# Editing a helical minibinder against Q9BQP7

Our target was the protein with UniProt accession Q9BQP7, represented by this sequence: VPQNWFPIFNPERSDKPNASDPSVPLKIPLQRNVIPSVTRVLQQTMTKQQVFLLERWKQRMILELGEDGFKEYTSNVFLQGKRFHEALESILSPQETLKERDENLLKSGYIESVQHILKDVSGVRALESAVQHETLNYIGLLDCVAEYQGKLCVIDWKTSEKPKPFIQSTFDNPLQVVAYMGAMNHDTNYSFQVQCGLIVVAYKDGSPAHPHFMDAELCSQYWTKWLLRLEEYTEKKKNQ

We began with a minibinder of 104 residues: SPELAEELVQSIEWLAKEVEELLRMGDLWYAAWMARMAVDFAEDLGDPELVRRAAELIVRLARIAGRPELVEEAIRVFEELARRNPDPEIREIAEEAIRRLREL

Computed backbone of the complex, before any changes:
Amino acid sequence: VPQNWFPIFNPERSDKPNASDPSVPLKIPLQRNVIPSVTRVLQQTMTKQQVFLLERWKQRMILELGEDGFKEYTSNVFLQGKRFHEALESILSPQETLKERDENLLKSGYIESVQHILKDVSGVRALESAVQHETLNYIGLLDCVAEYQGKLCVIDWKTSEKPKPFIQSTFDNPLQVVAYMGAMNHDTNYSFQVQCGLIVVAYKDGSPAHPHFMDAELCSQYWTKWLLRLEEYTEKKKNQ
Amino acid sequence: SPELAEELVQSIEWLAKEVEELLRMGDLWYAAWMARMAVDFAEDLGDPELVRRAAELIVRLARIAGRPELVEEAIRVFEELARRNPDPEIREIAEEAIRRLREL
Repeated sequence: VPQNWFPIFNPERSDKPNASDPSVPLKIPLQRNVIPSVTRVLQQTMTKQQVFLLERWKQRMILELGEDGFKEYTSNVFLQGKRFHEALESILSPQETLKERDENLLKSGYIESVQHILKDVSGVRALESAVQHETLNYIGLLDCVAEYQGKLCVIDWKTSEKPKPFIQSTFDNPLQVVAYMGAMNHDTNYSFQVQCGLIVVAYKDGSPAHPHFMDAELCSQYWTKWLLRLEEYTEKKKNQ
Repeated sequence: SPELAEELVQSIEWLAKEVEELLRMGDLWYAAWMARMAVDFAEDLGDPELVRRAAELIVRLARIAGRPELVEEAIRVFEELARRNPDPEIREIAEEAIRRLREL
């Protein structure tokens, strides 16, 4: 139980949509500052077991591929993820046309994988947008805020080369989502709030993506775990 | 090496505890993902007792979830394990897990 619990929901913020919607999704730029990012907090508070499992996976990959092969593999995974997020931002942006996009971005197995999910996504409110929790003092960059099957969600897009997802990012992905959610709900750049999360795992071979919906109750439970990680991070920095 | 084996045991036990917590929270998807990791790492170690413990996590998860597609996926996991693993004790553990899953 965190020592300094703080609510994920902002009771001072209206739960009703504002009638004056902007014509484009919000894209708040990241600010240079000294407060930690969500991903840094999570990376710096990994358990001993999480660190060991990641290192074990890396060593097995290096044994299989060689050091140069592993470097090429990780570089390619990073590039594919970047292209996937760029394609999704382009697809979900109402201001862009297909002619303004690199057509090769649309010919990805990952994009094929998410097509059935995208049919259920509407009302895009934010894309690749910075969030800051002004009270708890952390920042993040969320992928998307939109309605999924009628529920407003913070949506996080992940790629996976079946059957072994990239281990580093999957242990804590629900914490990342709820941390962004809490930050957005308490960020003055946003006039609305969100209680649900969605993690979408897309597959390289185009197999149907898995949507992992997190309702408000589940998000609240993950929020408590996020607060513990943030508290642990803060204690580490005091002792440095 | 003995140090590597002990770290794997501790990590698999940690995964088992995380699976129980995720089940308590009702997050069946992440529970299944971590349970699969526990099996994968237990097989890497080659320790039949740890494989049995990881298999029990998957069977318990499938029972609680009550989802036919999760049962079918769990069966495929253990069919692969039984087919490829040279240790007859591990193959028997996989086959017993399959029998229990088919009763669901």

Let's get to know the site. On one side, a target helix presented Q49, F52, L53, R56 and R60 to the binder's first two helices. Next came a hydrophobic patch around the target's I167 and F171. Beyond it lay H210 and H212 on a strand, and L218, Q221, Y222 and K225 on another helix.

Every structure and binding outcome here was predicted by computer, and none was measured. We'll compare each candidate with the template, meaning the best design up to that point.

## A32→V, L61→V and A74→V

As a variant of the starting design, the candidate with A32→V, L61→V and A74→V was predicted to be about as effective a binder. These positions sat in binder helices 2, 3 and 4, and none made steady contact with the target, before or after. The valines seemed to be tolerated as a group, and the template stayed as it was.

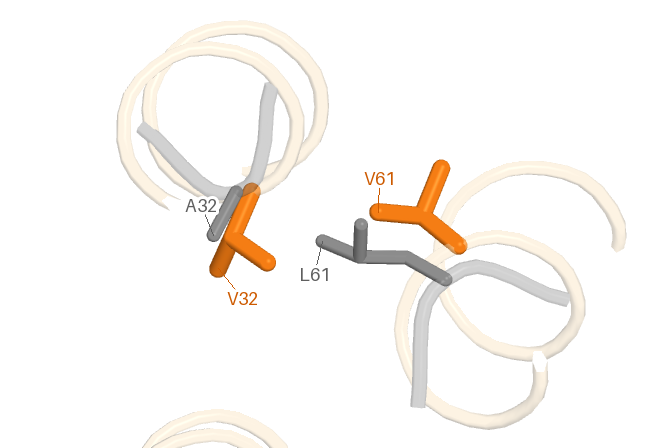
A32→V and L61→V, with old side chains in gray and new ones in orange; target residues, blue in close-ups, are too distant to appear here. Throughout, dashed lines are the polar contacts of just the one model drawn; the text follows the consensus of the predictions, so the two can differ.

## E43→L and L61→V

Following E43→L and L61→V, the binder was predicted to bind the target more strongly. Neither position engaged the target with either side chain, so the contacts don't explain the gain. Binder position 43 lay in helix 2, beside D44, which paired with the target's R56. Replacing a charged glutamate with helix-friendly leucine may have steadied that stretch, but we can't separate the two edits. Both entered the template.

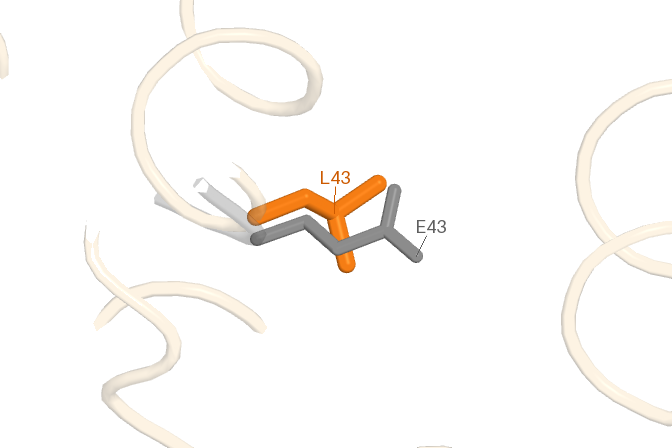
E43→L, with no target residue near enough to draw.

## A32→I and L43→E

The predicted affinity of the A32→I, L43→E variant decreased. Both helix 2 positions stayed off the target, yet the binder's W29 lost its contacts with target V201 and H212, and its W33 lost touch with target P165. A bulky, branched isoleucine might have nudged those nearby tryptophans, although the return of glutamate could also have mattered. Neither edit was kept.

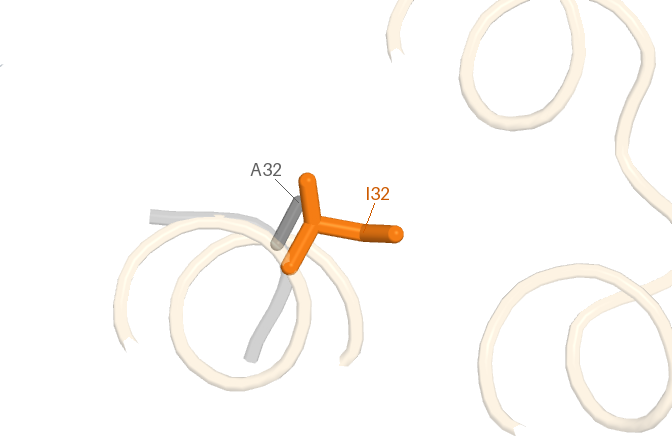
A32→I, shown without target residues because none lies close by.

## L43→E, F78→L and I93→L

As a variant of the template, the candidate with L43→E, F78→L and I93→L was modelled as a roughly equal binder. The edits, in helices 2, 4 and 5, involved no lasting target contacts of their own. Among the shifts elsewhere, binder Y30 gained a hydrogen bond to the backbone of target F171 but stopped resting against H212. Gains and losses may have balanced, and the template was retained.

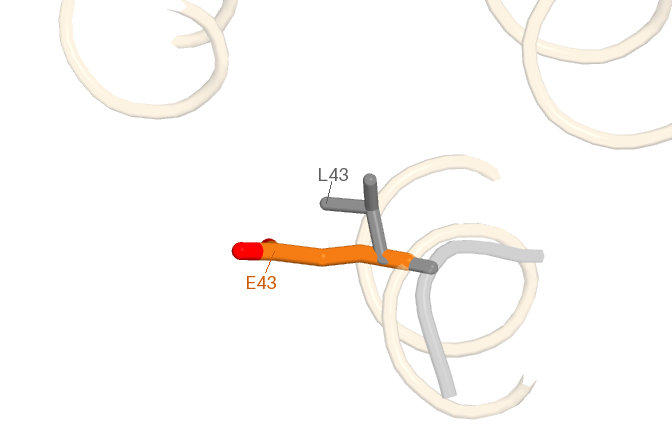
L43→E, with the target out of drawing range.

## R76→A and E80→L

Following R76→A and E80→L, the binder was expected to bind more weakly. Both positions lay in helix 4 and had no steady hold on the target in either form, but binder F41 lost its contact with target I167. An arginine and a glutamate four residues apart can stabilize a helix through a salt bridge, so removing them perhaps loosened the scaffold. This candidate was set aside.

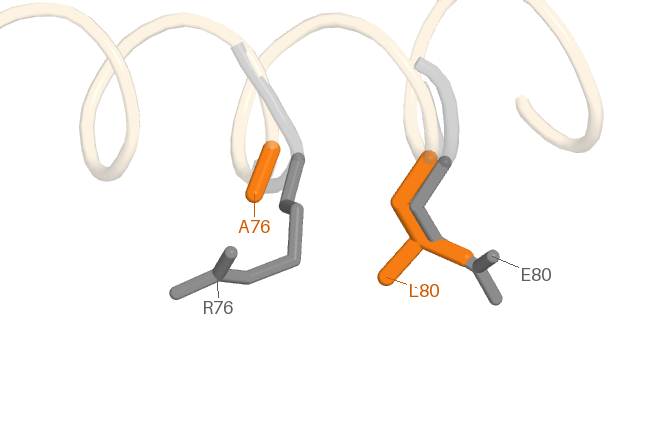
R76→A and E80→L, with no target residue in the immediate neighborhood.

## W14→H, D27→V and W29→T

The computed affinity of the W14→H, D27→V, W29→T variant fell sharply. The candidate could not be placed reliably on the target, so we can read only the old contacts.

In helix 1, the binder's W14 had lain against target Q49, Q50, L53 and F171. From the following loop, its D27 had hydrogen-bonded to target H212 and Y222. In helix 2, its W29 had covered target V201, H210 and H212, with a hydrogen bond to H210. Valine's side chain cannot form hydrogen bonds, and histidine and threonine offer less surface than tryptophan. Several anchors probably failed together, though we can't apportion the damage. The template kept all three original residues.

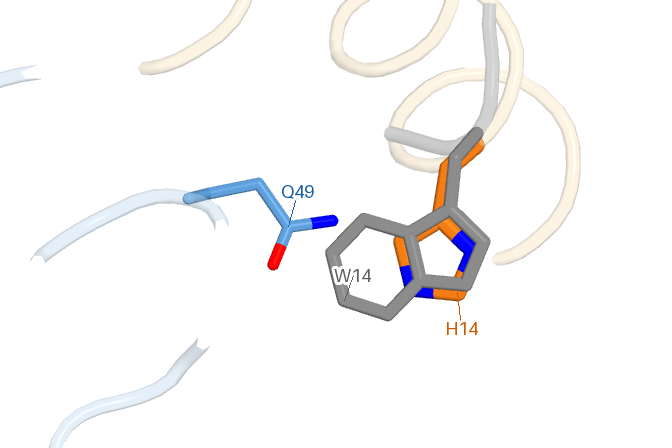
W14→H near target Q49, with the old binder laid onto the new pose.

## L43→E, R67→D and V71→L

Set against the template, the candidate with L43→E, R67→D and V71→L was a similarly effective binder in the prediction. It reversed a loop charge and enlarged a helix 4 side chain, but no edited position held a steady target contact. Binder W29 and W33 picked up target P165 and I167 respectively, while binder F41 and D44 gave up packing against R56 and R60. That looked like an even trade, and nothing was carried forward.

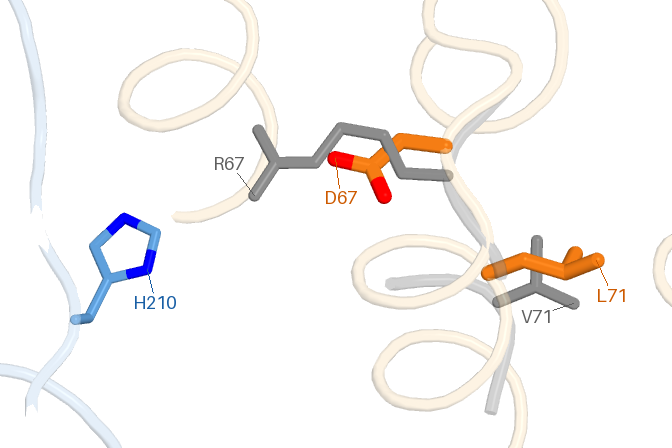
R67→D and V71→L, with the target's H210.

## I12→V, A16→L and L43→E

Following I12→V, A16→L and L43→E, the binder was predicted to bind slightly more strongly. None of these side chains, old or new, consistently met the target. Positions 12 and 16, however, sat a turn apart in helix 1, beside the interface residues S11 and L15. Shrinking one and enlarging the other may have adjusted how that helix sat. Binder L8 now reached target R56, while D44 stopped packing against target R60. This became the template, with V12, L16 and V61, and with glutamate restored at 43.

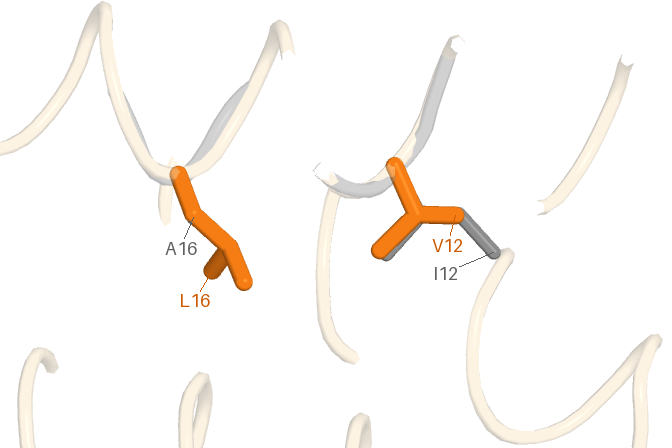
I12→V and A16→L, with no target residue close enough to include.

## V12→I and L16→A

The modelled affinity of the V12→I, L16→A variant decreased slightly. This candidate undid just the helix 1 pair, which makes it a useful comparison. Both positions remained out of contact, but binder L8 let go of target R56, and binder Y30 of target I199. The pair therefore seemed to offer a small, indirect benefit, and it stayed in the template.

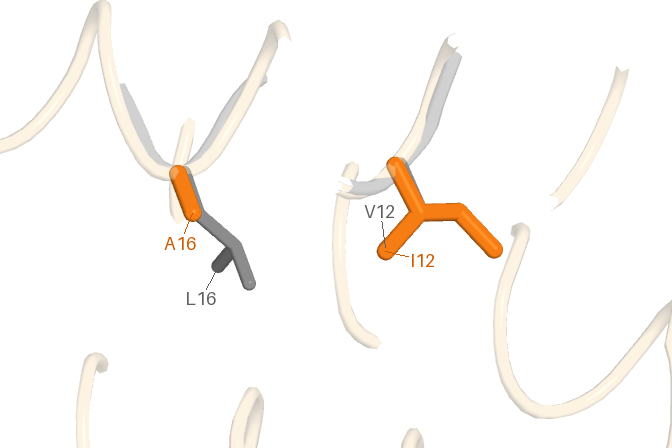
V12→I and L16→A, with no nearby target residue to show.

## V12→I, L16→A and I58→L

As a variant of the template, the candidate with V12→I, L16→A and I58→L was predicted to be a slightly weaker binder. Position 58, in helix 3, was off the interface like the other two. The same L8 and Y30 contacts disappeared, binder W29 lost target V201, and binder S11 gained target F52. Because the outcome resembled the double reversion alone, I58→L appeared to matter little here. The template stood.

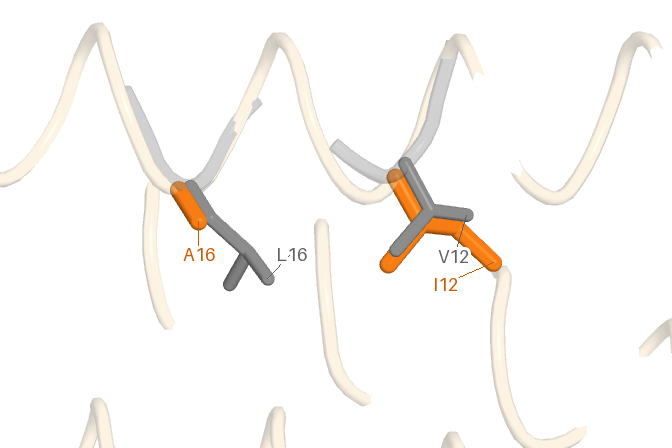
The V12→I and L16→A edits of this candidate, with no target residue in range.

## V12→I, L16→A and V59→A

Following V12→I, L16→A and V59→A, the binder was computed to bind more weakly. No edited residue steadily touched the target, and binder L8 again lost target R56. The drop was plainer than with the reversions alone, which the contacts don't account for. Trimming valine to alanine may have removed some internal support around helix 3. These edits were dropped.

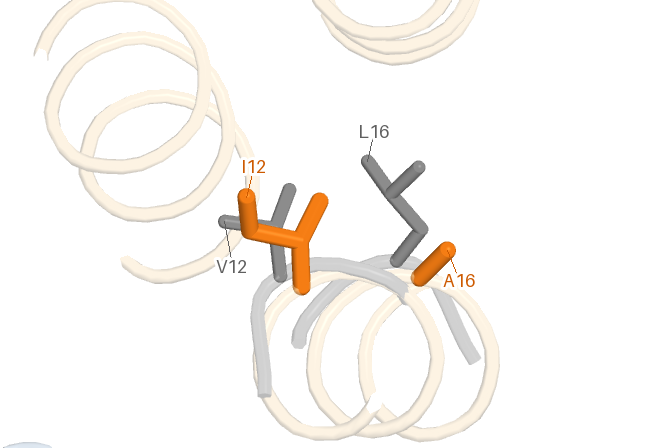
V12→I and L16→A in close-up, too far from the target for its residues to appear.

## V12→I, L16→A and A32→L

The expected affinity of the V12→I, L16→A, A32→L variant slipped a little. The edited positions stayed clear of the target, and binder L4 took over from L8 against target R56. Leucine at 32 added no obvious penalty to the reversions, so bulk alone is an unlikely explanation for the earlier result with isoleucine. The template was unchanged.

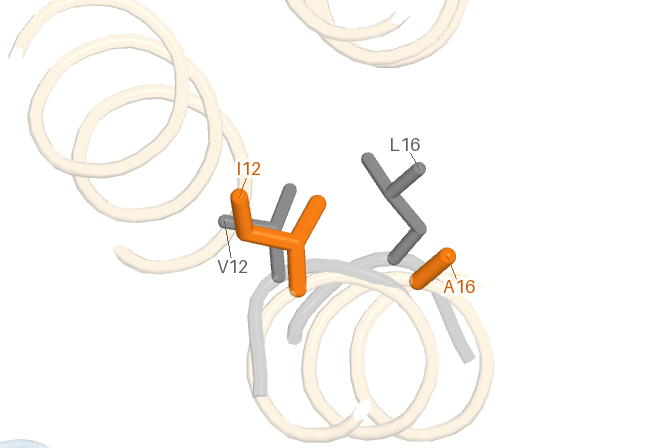
V12→I and L16→A, without any target residue close enough to display.

## M37→L, V51→I and I58→L

As a variant of the template, the candidate with M37→L, V51→I and I58→L was modelled as a slightly stronger binder. In helix 2, M37 had touched target I167 and F171, whereas L37 touched only F171. The two helix 3 positions made no steady target contact. Elsewhere, binder Y30 regained a hydrogen bond to the backbone of target T170, and binder L8 lost target R56.

Leucine is less flexible than methionine and may have settled against the aromatic ring at lower cost, but repacking around helix 3 could equally have helped. All three edits joined the template.

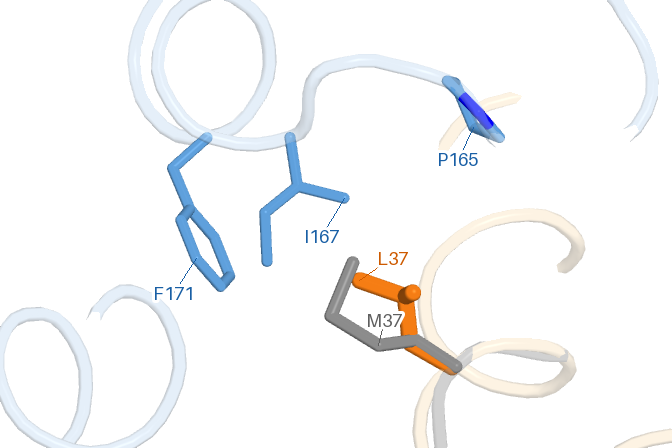
M37→L with the target's P165, I167 and F171.

## W14→L

Following W14→L, the binder was predicted to bind the target more weakly. Here we can blame a single edit. Tryptophan had spanned target Q49, Q50, L53 and F171, while leucine reached only Q49. Along helix 1, binder L15 also lost target L53 and F171, and binder E21 stopped packing against target K225.

New hydrogen bonds from binder Y30 to the target backbone at F171 and D172 did not make up the difference. Being hydrophobic was apparently not enough, and the broad indole ring seemed necessary to bridge these parts of the site. W14 stayed.

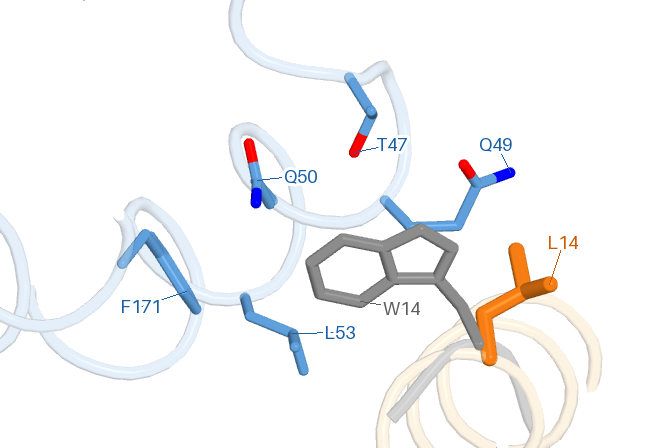
W14→L among the target's T47, Q49, Q50, L53 and F171.

## The resulting design

The best design overall carried I12→V, A16→L, M37→L, V51→I, I58→L and L61→V: SPELAEELVQSVEWLLKEVEELLRMGDLWYAAWMARLAVDFAEDLGDPELIRRAAELLVRVARIAGRPELVEEAIRVFEELARRNPDPEIREIAEEAIRRLREL

It was predicted to bind far better than the starting design, with a confidently modelled interface. Notice that, of the edited positions, only 37 sat directly against the target.

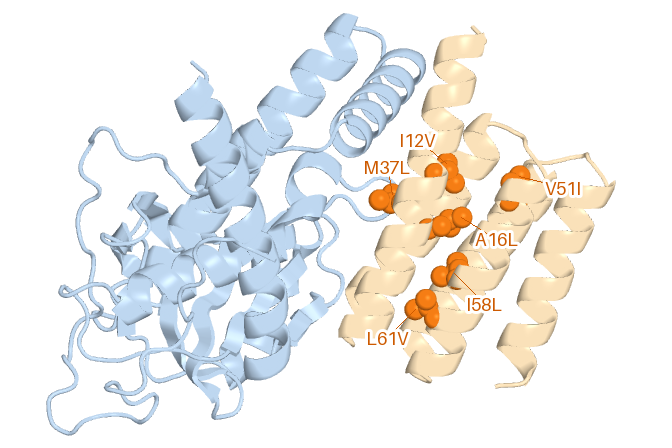
The whole final complex, with the target in pale blue, the binder in pale orange and the side chains that differ from the start as orange spheres.

## What this target wants from a binder

The predictions favored a hydrophobic center over the target's F52, L53 and F171. The binder supplied it with a large aromatic residue at 14, supported by L8, L15, W33, M34, F41 and leucine or methionine at 37. Toward the target's H210, H212 and Y222, the favored designs kept a hydrogen-bonding aspartate at 27, aromatics at 29 and 30, and nonpolar L22 and M25. Acidic residues met the basic edges, with binder E21 pairing with target K225, D40 with R60, and D44 with R56 and R60. Only W14 was tested alone, so the other roles are read mainly from modelled contacts.

The predictions argued against shrinking W14, especially together with replacing D27 and W29. More tentatively, they disfavored removing the R76 and E80 charges together or trimming V59. They favored keeping the aromatic and polar anchors while making modest hydrophobic adjustments in the helices that carry and support them.